Nanobody variants against a nuclear transport factor 2 family protein

The target was a nuclear transport factor 2 family protein, or possibly one domain of it, from a Betaproteobacteria bacterium.

Target sequence: MPHSLADKQAINDLVSRYNMAMDHAQANDWADTFTGDGELNIDGKTIAKGRAALVAMVENAAKGTYRGRHWVCNALIDGEGDTARLRMYVLSFNIVEGITPRVMGEYDDKLVRVNSEWKFKQRNITFVAGKSGIVR

Its site included a hydrophobic region formed by helix residues Met22, Trp30 and Met57 and strand residues Leu40, Ile42, Ile125 and Phe127. It also took in the Gly64 to Tyr66 loop and the charged residues Glu97, Arg102 and Lys131.

Starting nanobody, numbered sequentially along the chain: EVQLVESGGGLVQPGGSLRLSCTTSTSTDYIYPAGWYRQAPGKQRELVASIYESGRTKYADSMKGRFTISRDNARNTVFLEMNNLTTEDTAVYYCNADVDVYFFFPYHYWGQGTQVTVSS

The two are predicted to dock like this:
Amino acid sequence: MPHSLADKQAINDLVSRYNMAMDHAQANDWADTFTGDGELNIDGKTIAKGRAALVAMVENAAKGTYRGRHWVCNALIDGEGDTARLRMYVLSFNIVEGITPRVMGEYDDKLVRVNSEWKFKQRNITFVAGKSGIVR
Amino acid sequence: EVQLVESGGGLVQPGGSLRLSCTTSTSTDYIYPAGWYRQAPGKQRELVASIYESGRTKYADSMKGRFTISRDNARNTVFLEMNNLTTEDTAVYYCNADVDVYFFFPYHYWGQGTQVTVSS
Repeated sequence: MPHSLADKQAINDLVSRYNMAMDHAQANDWADTFTGDGELNIDGKTIAKGRAALVAMVENAAKGTYRGRHWVCNALIDGEGDTARLRMYVLSFNIVEGITPRVMGEYDDKLVRVNSEWKFKQRNITFVAGKSGIVR
Repeated sequence: EVQLVESGGGLVQPGGSLRLSCTTSTSTDYIYPAGWYRQAPGKQRELVASIYESGRTKYADSMKGRFTISRDNARNTVFLEMNNLTTEDTAVYYCNADVDVYFFFPYHYWGQGTQVTVSS
């Protein structure tokens, strides 16, 4: 079954909830965007899996004075039914001292619909360019 | 994995000087702000100094003029130079920083602390 317009809107809302929660240190709301066994992977390495690990990441970051904002675009939604692949660009900004670009990355995500809600099963991040001149 | 590694603490006489260092255990750059805090016996942990990505610094009022925070980004190292020390500066000194381990998810780290003791 092809994804409806409502599904595509719900996936975009999921992405917005993810970024808003992370950027505002709302650890439980952020972890709720993932399935219970959801994972966050960076360059092929799993850096958090499961709710406890996901909550701990945001709670730890909140203890610092770093503040950031994530800006995402170029959503491509593929697949059908209760699964989806989402690809996006992301640019993160450090806003502690004005607006400073940090890194550019790419998402390649596995999404599932559970109980009429879309959630991240995996978010796979590839770093493309960033602070200190690292380019991928 | 990533650790903040502190050095330079120890025993010094009043009026003396010390230089504390804090280095990441990896090649990952610091994500600022980075800072030094201290905790004397029976007191709450308090900010001593912070340094920001731009190089801007912030000091607690009581430390201004005696302490200097600085950095060497090539070595991923943050320093605290402490001059004209008094017995009231006796404390465990901790560094902390947000470290760019994951580029999109800076992780907040604390060092283990280094003891500074100012006594005759």

The nanobody's CDR3 covered the hydrophobic region, CDR2 faced target Glu97 and Lys131, and CDR1 touched target Thr65. All structures and outcomes here are a prediction model's presumably sensible estimates, and none was measured. Each variant was compared with its parent, the best design up to that point.

F103N replaced a CDR3 phenylalanine that lay against target Phe127 and Ile134 and made a backbone hydrogen bond to Arg102. The modelled interface improved greatly, and this variant became the parent. Asn103 kept only the Phe127 contact. A small polar side chain may suit this spot, although the contacts alone did not explain the gain.

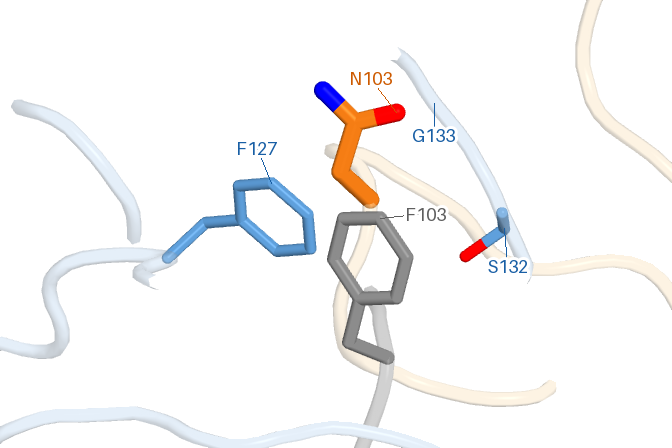
F103N near target Phe127 and Ser132, with the old binder laid onto the new pose, the old side chain gray, the new one orange and target residues blue. In every panel, a dashed line is a polar contact in that particular model; the text counts only contacts that most of the models share.

E53D/D100R changed two acidic binder residues: Glu53 in CDR2, salt-bridged to target Lys131, and Asp100 in CDR3, salt-bridged to target Arg102. The variant came out far behind in the prediction. No reliable pose emerged. Shortening one acid and placing a positive charge near Arg102 could each have contributed.

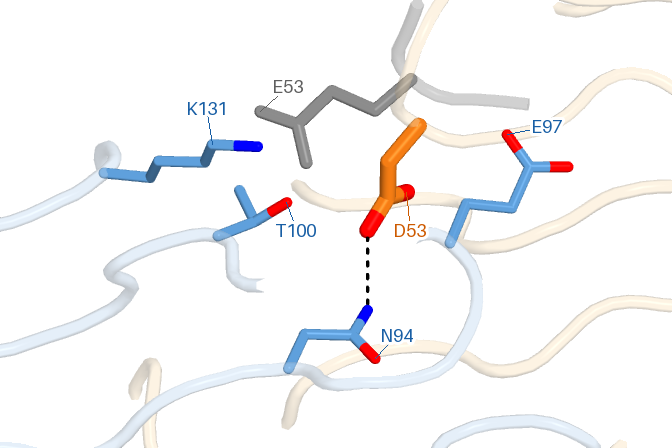
E53D with target Asn94, Glu97 and Lys131.

Y52K replaced a CDR2 tyrosine resting on target Val96 and Glu97. It underperformed badly in silico. Lys52 touched Glu97 without forming a salt bridge and lost Val96, suggesting that nonpolar packing mattered more here than an opposite charge.

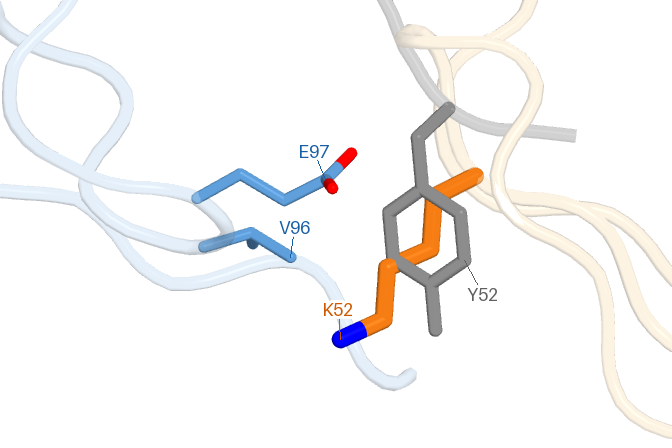
Y52K with target Val96 and Glu97.

F105L removed a CDR3 ring that contacted target Met22, Met57 and Ala61. The prediction was about level, and the parent stayed. In a shifted pose, Leu105 retained Met22 and Ala61, so an aromatic ring appeared dispensable.

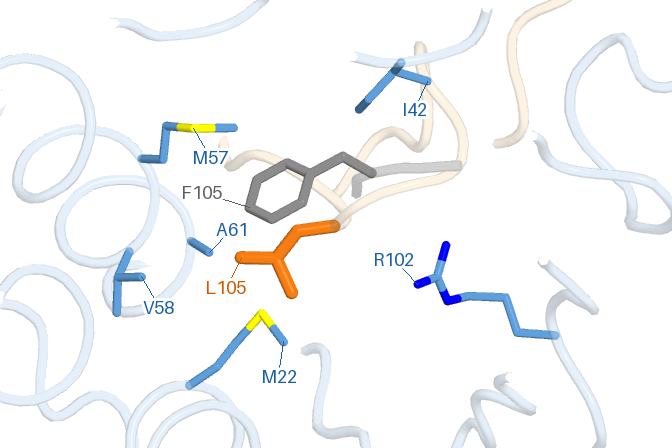
F105L with target Met22, Met57 and Ala61.

F104L made the same replacement next door, where the ring touched target Ile42, Val90, Val103 and Ile125. The modelled interface deteriorated. Leu104 kept the backbone hydrogen bond to target Arg102 but met Leu40 and Met57 instead, probably filling the hydrophobic region less completely.

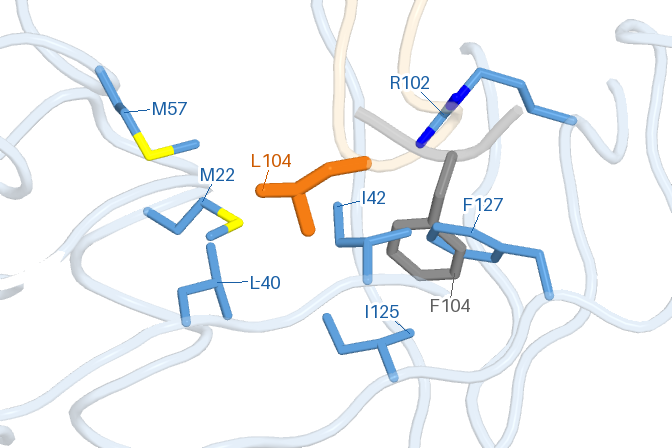
F104L with target Leu40, Ile42, Met57 and Ile125.

Y102E put an acid in place of a CDR3 tyrosine lying on target Ile42, Lys45 and Ile47. It roughly matched the parent in silico and was not kept. The pose moved, and Glu102 touched target Ile134. New contacts from CDR1 and CDR2 may have offset the lost packing.

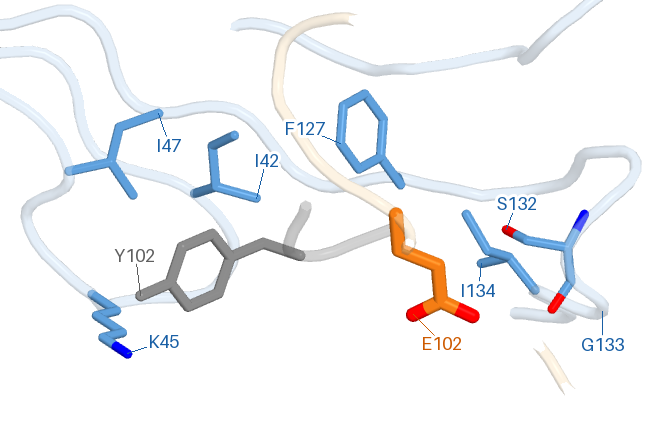
Y102E with target Ile42, Lys45, Ile47 and Ile134.

D100H/H108L altered two CDR3 residues. Asp100 had paired with target Arg102, while His108 touched target Lys63 and Gly64 and made a backbone hydrogen bond to Asn60. The modelled interface deteriorated sharply. In a shifted pose, His100 hydrogen-bonded to Arg102 without the salt bridge, and Leu108 only grazed Lys63 and Gly64. Either loss could have been responsible.

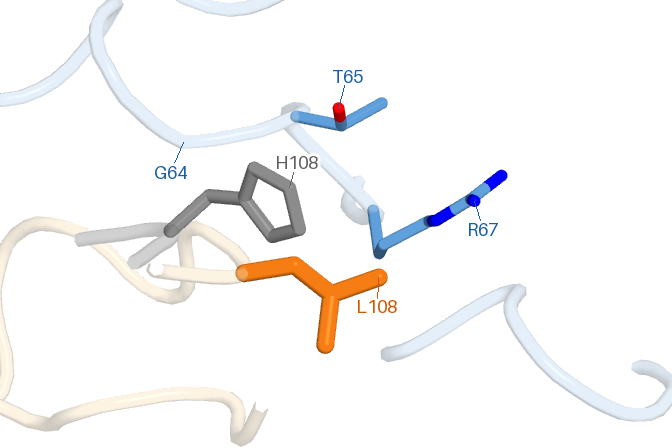
H108L near target Gly64, Thr65 and Arg67, with the old binder laid onto the new pose.

F105V returned to the ring that contacted target Met22, Met57 and Ala61. This variant came out behind in the prediction. Val105 touched target Ile42 and Met57 but lost Met22 and Ala61. Since leucine had been tolerated, the shorter, beta-branched valine probably lacked the necessary reach.

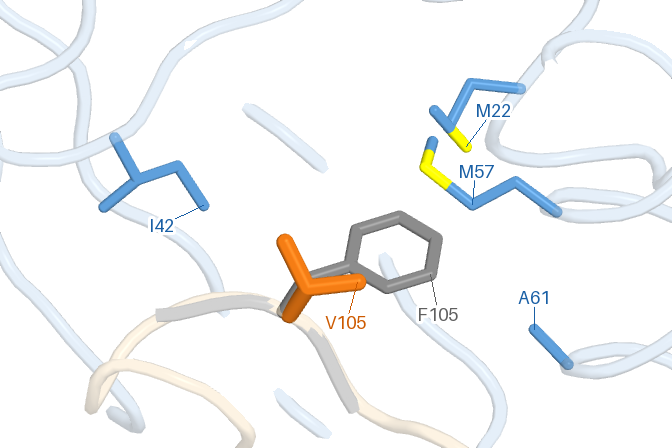
F105V with target Met22, Ile42, Met57 and Ala61.

E53S replaced the CDR2 glutamate that formed a salt bridge with target Lys131 and a backbone hydrogen bond to Glu97. It underperformed by a wide margin in silico. The nanobody could not be placed with confidence. This suggested that a long acidic side chain mattered here, consistent with the earlier variant containing E53D.

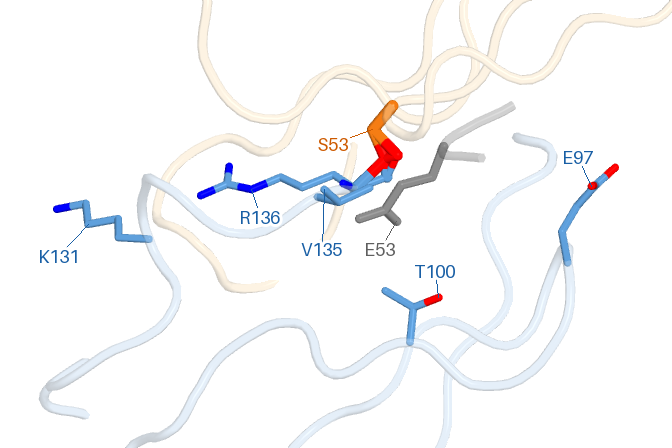
E53S with target Glu97, Thr100 and Lys131.

P33Y/Y107L changed a CDR1 proline that touched target Thr65 and Val96, and a CDR3 tyrosine that only brushed target Ile47, Met57 and Asn60. The pair outperformed the parent in silico and was carried forward. The pose shifted, with Tyr33 against Thr65 and Leu107 against target Asn60 and Ala61. Binder Glu53 gained a hydrogen bond to target Asn94, and binder Asn103 a backbone one to Arg102. Leucine may have fitted the helix more closely, but neither replacement was tested alone.

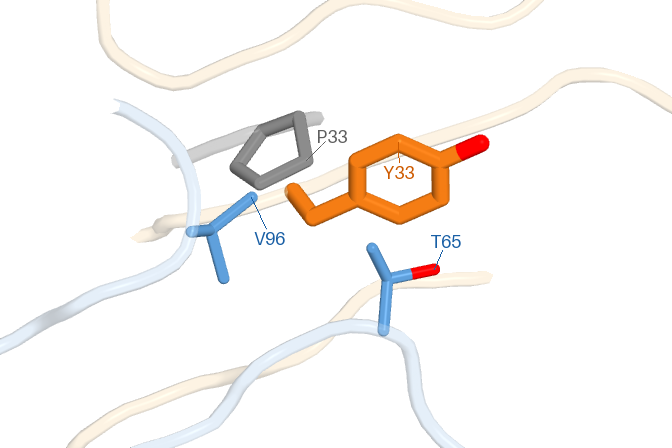
P33Y with target Thr65 and Val96.

N103L/P106E changed two CDR3 positions. Asn103 had touched target Val103 and Phe127 with a backbone hydrogen bond to Arg102, and Pro106 had rested on target Tyr66 and Arg102. The variant fell far behind in the prediction. Leu103 met target Phe127 and Ile134, as the starting phenylalanine had, but lost the hydrogen bond. Glu106 kept only Tyr66 and formed no salt bridge. Greater hydrophobic bulk at 103 or the loss of proline's rigidity may have unsettled the loop.

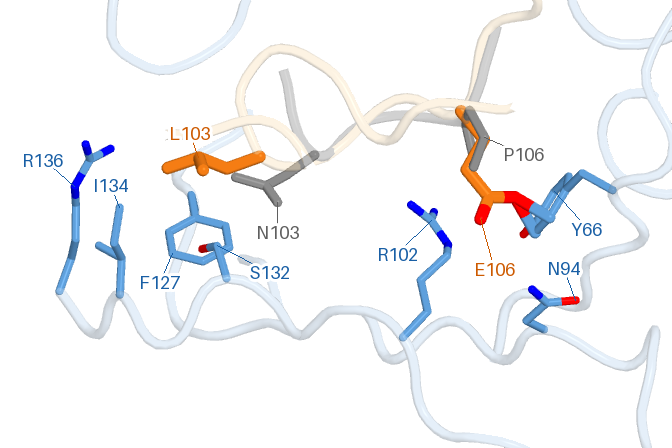
N103L/P106E with target Tyr66, Arg102, Phe127 and Ile134.

Y32E/Y52L replaced a CDR1 tyrosine lying on target Tyr66 and Arg102, and the CDR2 tyrosine on target Val96 and Glu97. The modelled interface was about as good as before, so the parent remained. Glu32 formed a salt bridge with Arg102, while Leu52 kept only Glu97 and binder Arg56 lost its salt bridge to that residue. Gains and losses may have cancelled.

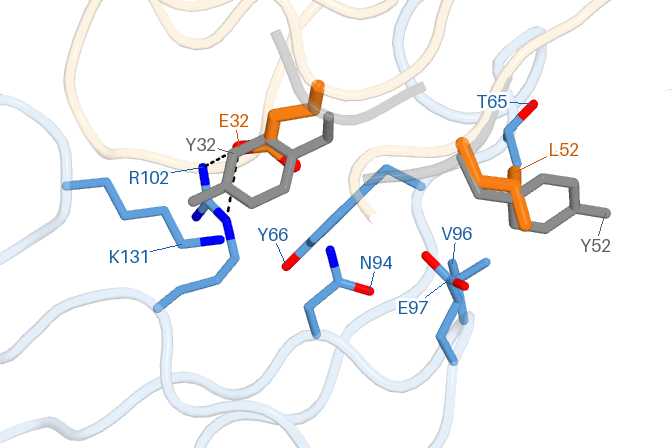
Y32E/Y52L with target Tyr66, Val96, Glu97 and Arg102.

Y52R/D98M again replaced the tyrosine on target Val96 and Glu97, along with a CDR3 aspartate that hydrogen-bonded to the backbone of target Thr65 and Tyr66. It underperformed severely in silico. No dependable pose was found. Methionine cannot reproduce those carboxylate hydrogen bonds, and a positive charge at 52 had already fared poorly, so both replacements were plausible causes.

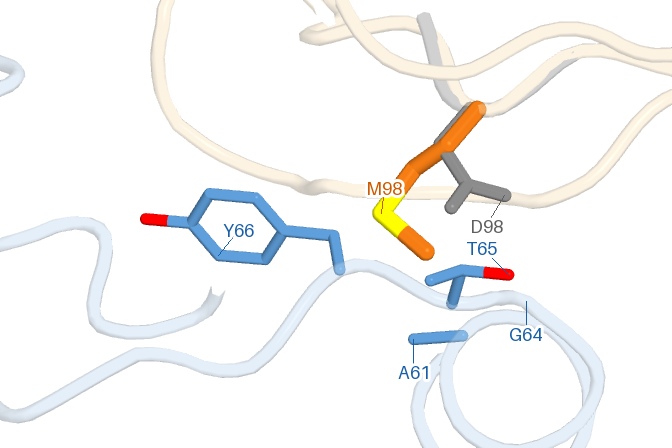
D98M near target Gly64, Thr65 and Tyr66, with the variant laid onto the parent's pose.

Y32L/F105L exchanged two binder rings for leucines. In this parent, Tyr32 touched target Tyr66 and Arg102, and Phe105 touched target Met22, Ala61, Tyr66 and His70. The variant came out ahead in the prediction and became the parent. Leu32 kept Tyr66, and Leu105 settled against target Met57, Val58 and Ala61. F105L alone had been neutral in an earlier parent, so the gain could have come from Leu32, from a better fit of Leu105 in this background, or from both.

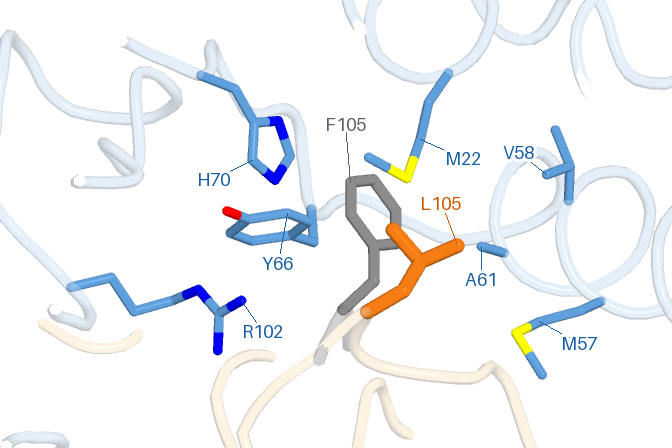
F105L with target Met22, Met57, Val58, Ala61 and Tyr66.

Y33V/V101K replaced the CDR1 tyrosine, which now lay against target Thr65, Tyr66 and Val96 and hydrogen-bonded to Asn94, and a CDR3 valine with no consistent target contact. The modelled interface deteriorated greatly. Val33 kept only Thr65, Lys101 found no steady partner, and binder Glu53 lost its salt bridge to target Lys131. Losing the tyrosine's reach was a likely cause, although Lys101 could have disturbed CDR3 indirectly.

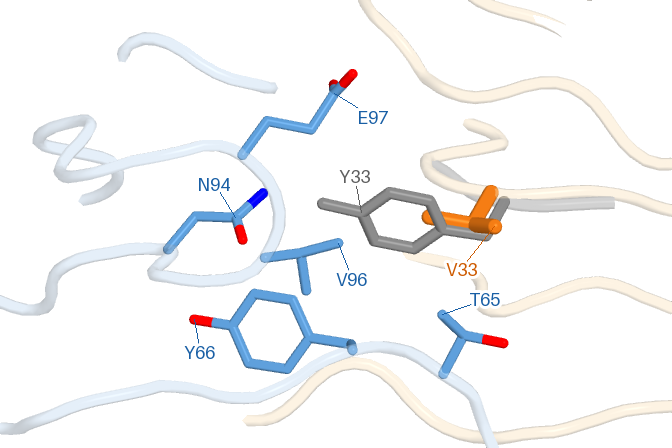
Y33V with target Thr65, Tyr66, Asn94 and Val96.

The best design overall carried Y32L/P33Y/F103N/F105L/Y107L. It came out far ahead of the start in the prediction, with a confidently modelled interface.

Final sequence: EVQLVESGGGLVQPGGSLRLSCTTSTSTDYILYAGWYRQAPGKQRELVASIYESGRTKYADSMKGRFTISRDNARNTVFLEMNNLTTEDTAVYYCNADVDVYNFLPLHYWGQGTQVTVSS

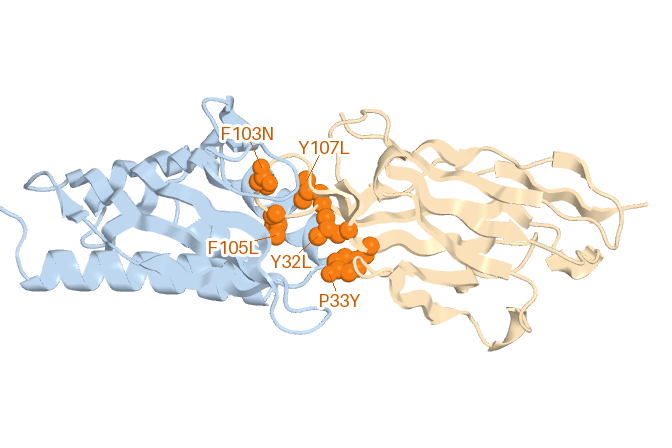
The final complex, with the target pale blue, the binder pale orange and side chains that differ from the start as orange spheres.

The predictions favored a hydrophobic CDR3 center surrounded by specific polar contacts. Binder position 104 did better with a large aromatic ring, which in the final design contacted target Met22, Trp30, Leu40, Ile42, Met57, Ile125 and Phe127. Leucines at 105 and 107 suited the target helix around Ala61, and asparagine was strongly preferred to phenylalanine at 103. In CDR1, the favored combination placed Leu32 and Tyr33 against target Tyr66, though each arrived as part of a pair.

Around that center, the predictions favored keeping binder Glu53 for target Lys131, Asp100 for target Arg102, and Asp98 for the backbone of the target loop, along with binder Pro106 and His108. Of these, only Glu53 was tested alone. Position 102 was more forgiving and accepted glutamate. The computed results argued against a positive charge at 52, a short side chain at 53, leucine at 104 and valine at 105, and, less directly, against a small residue at 33.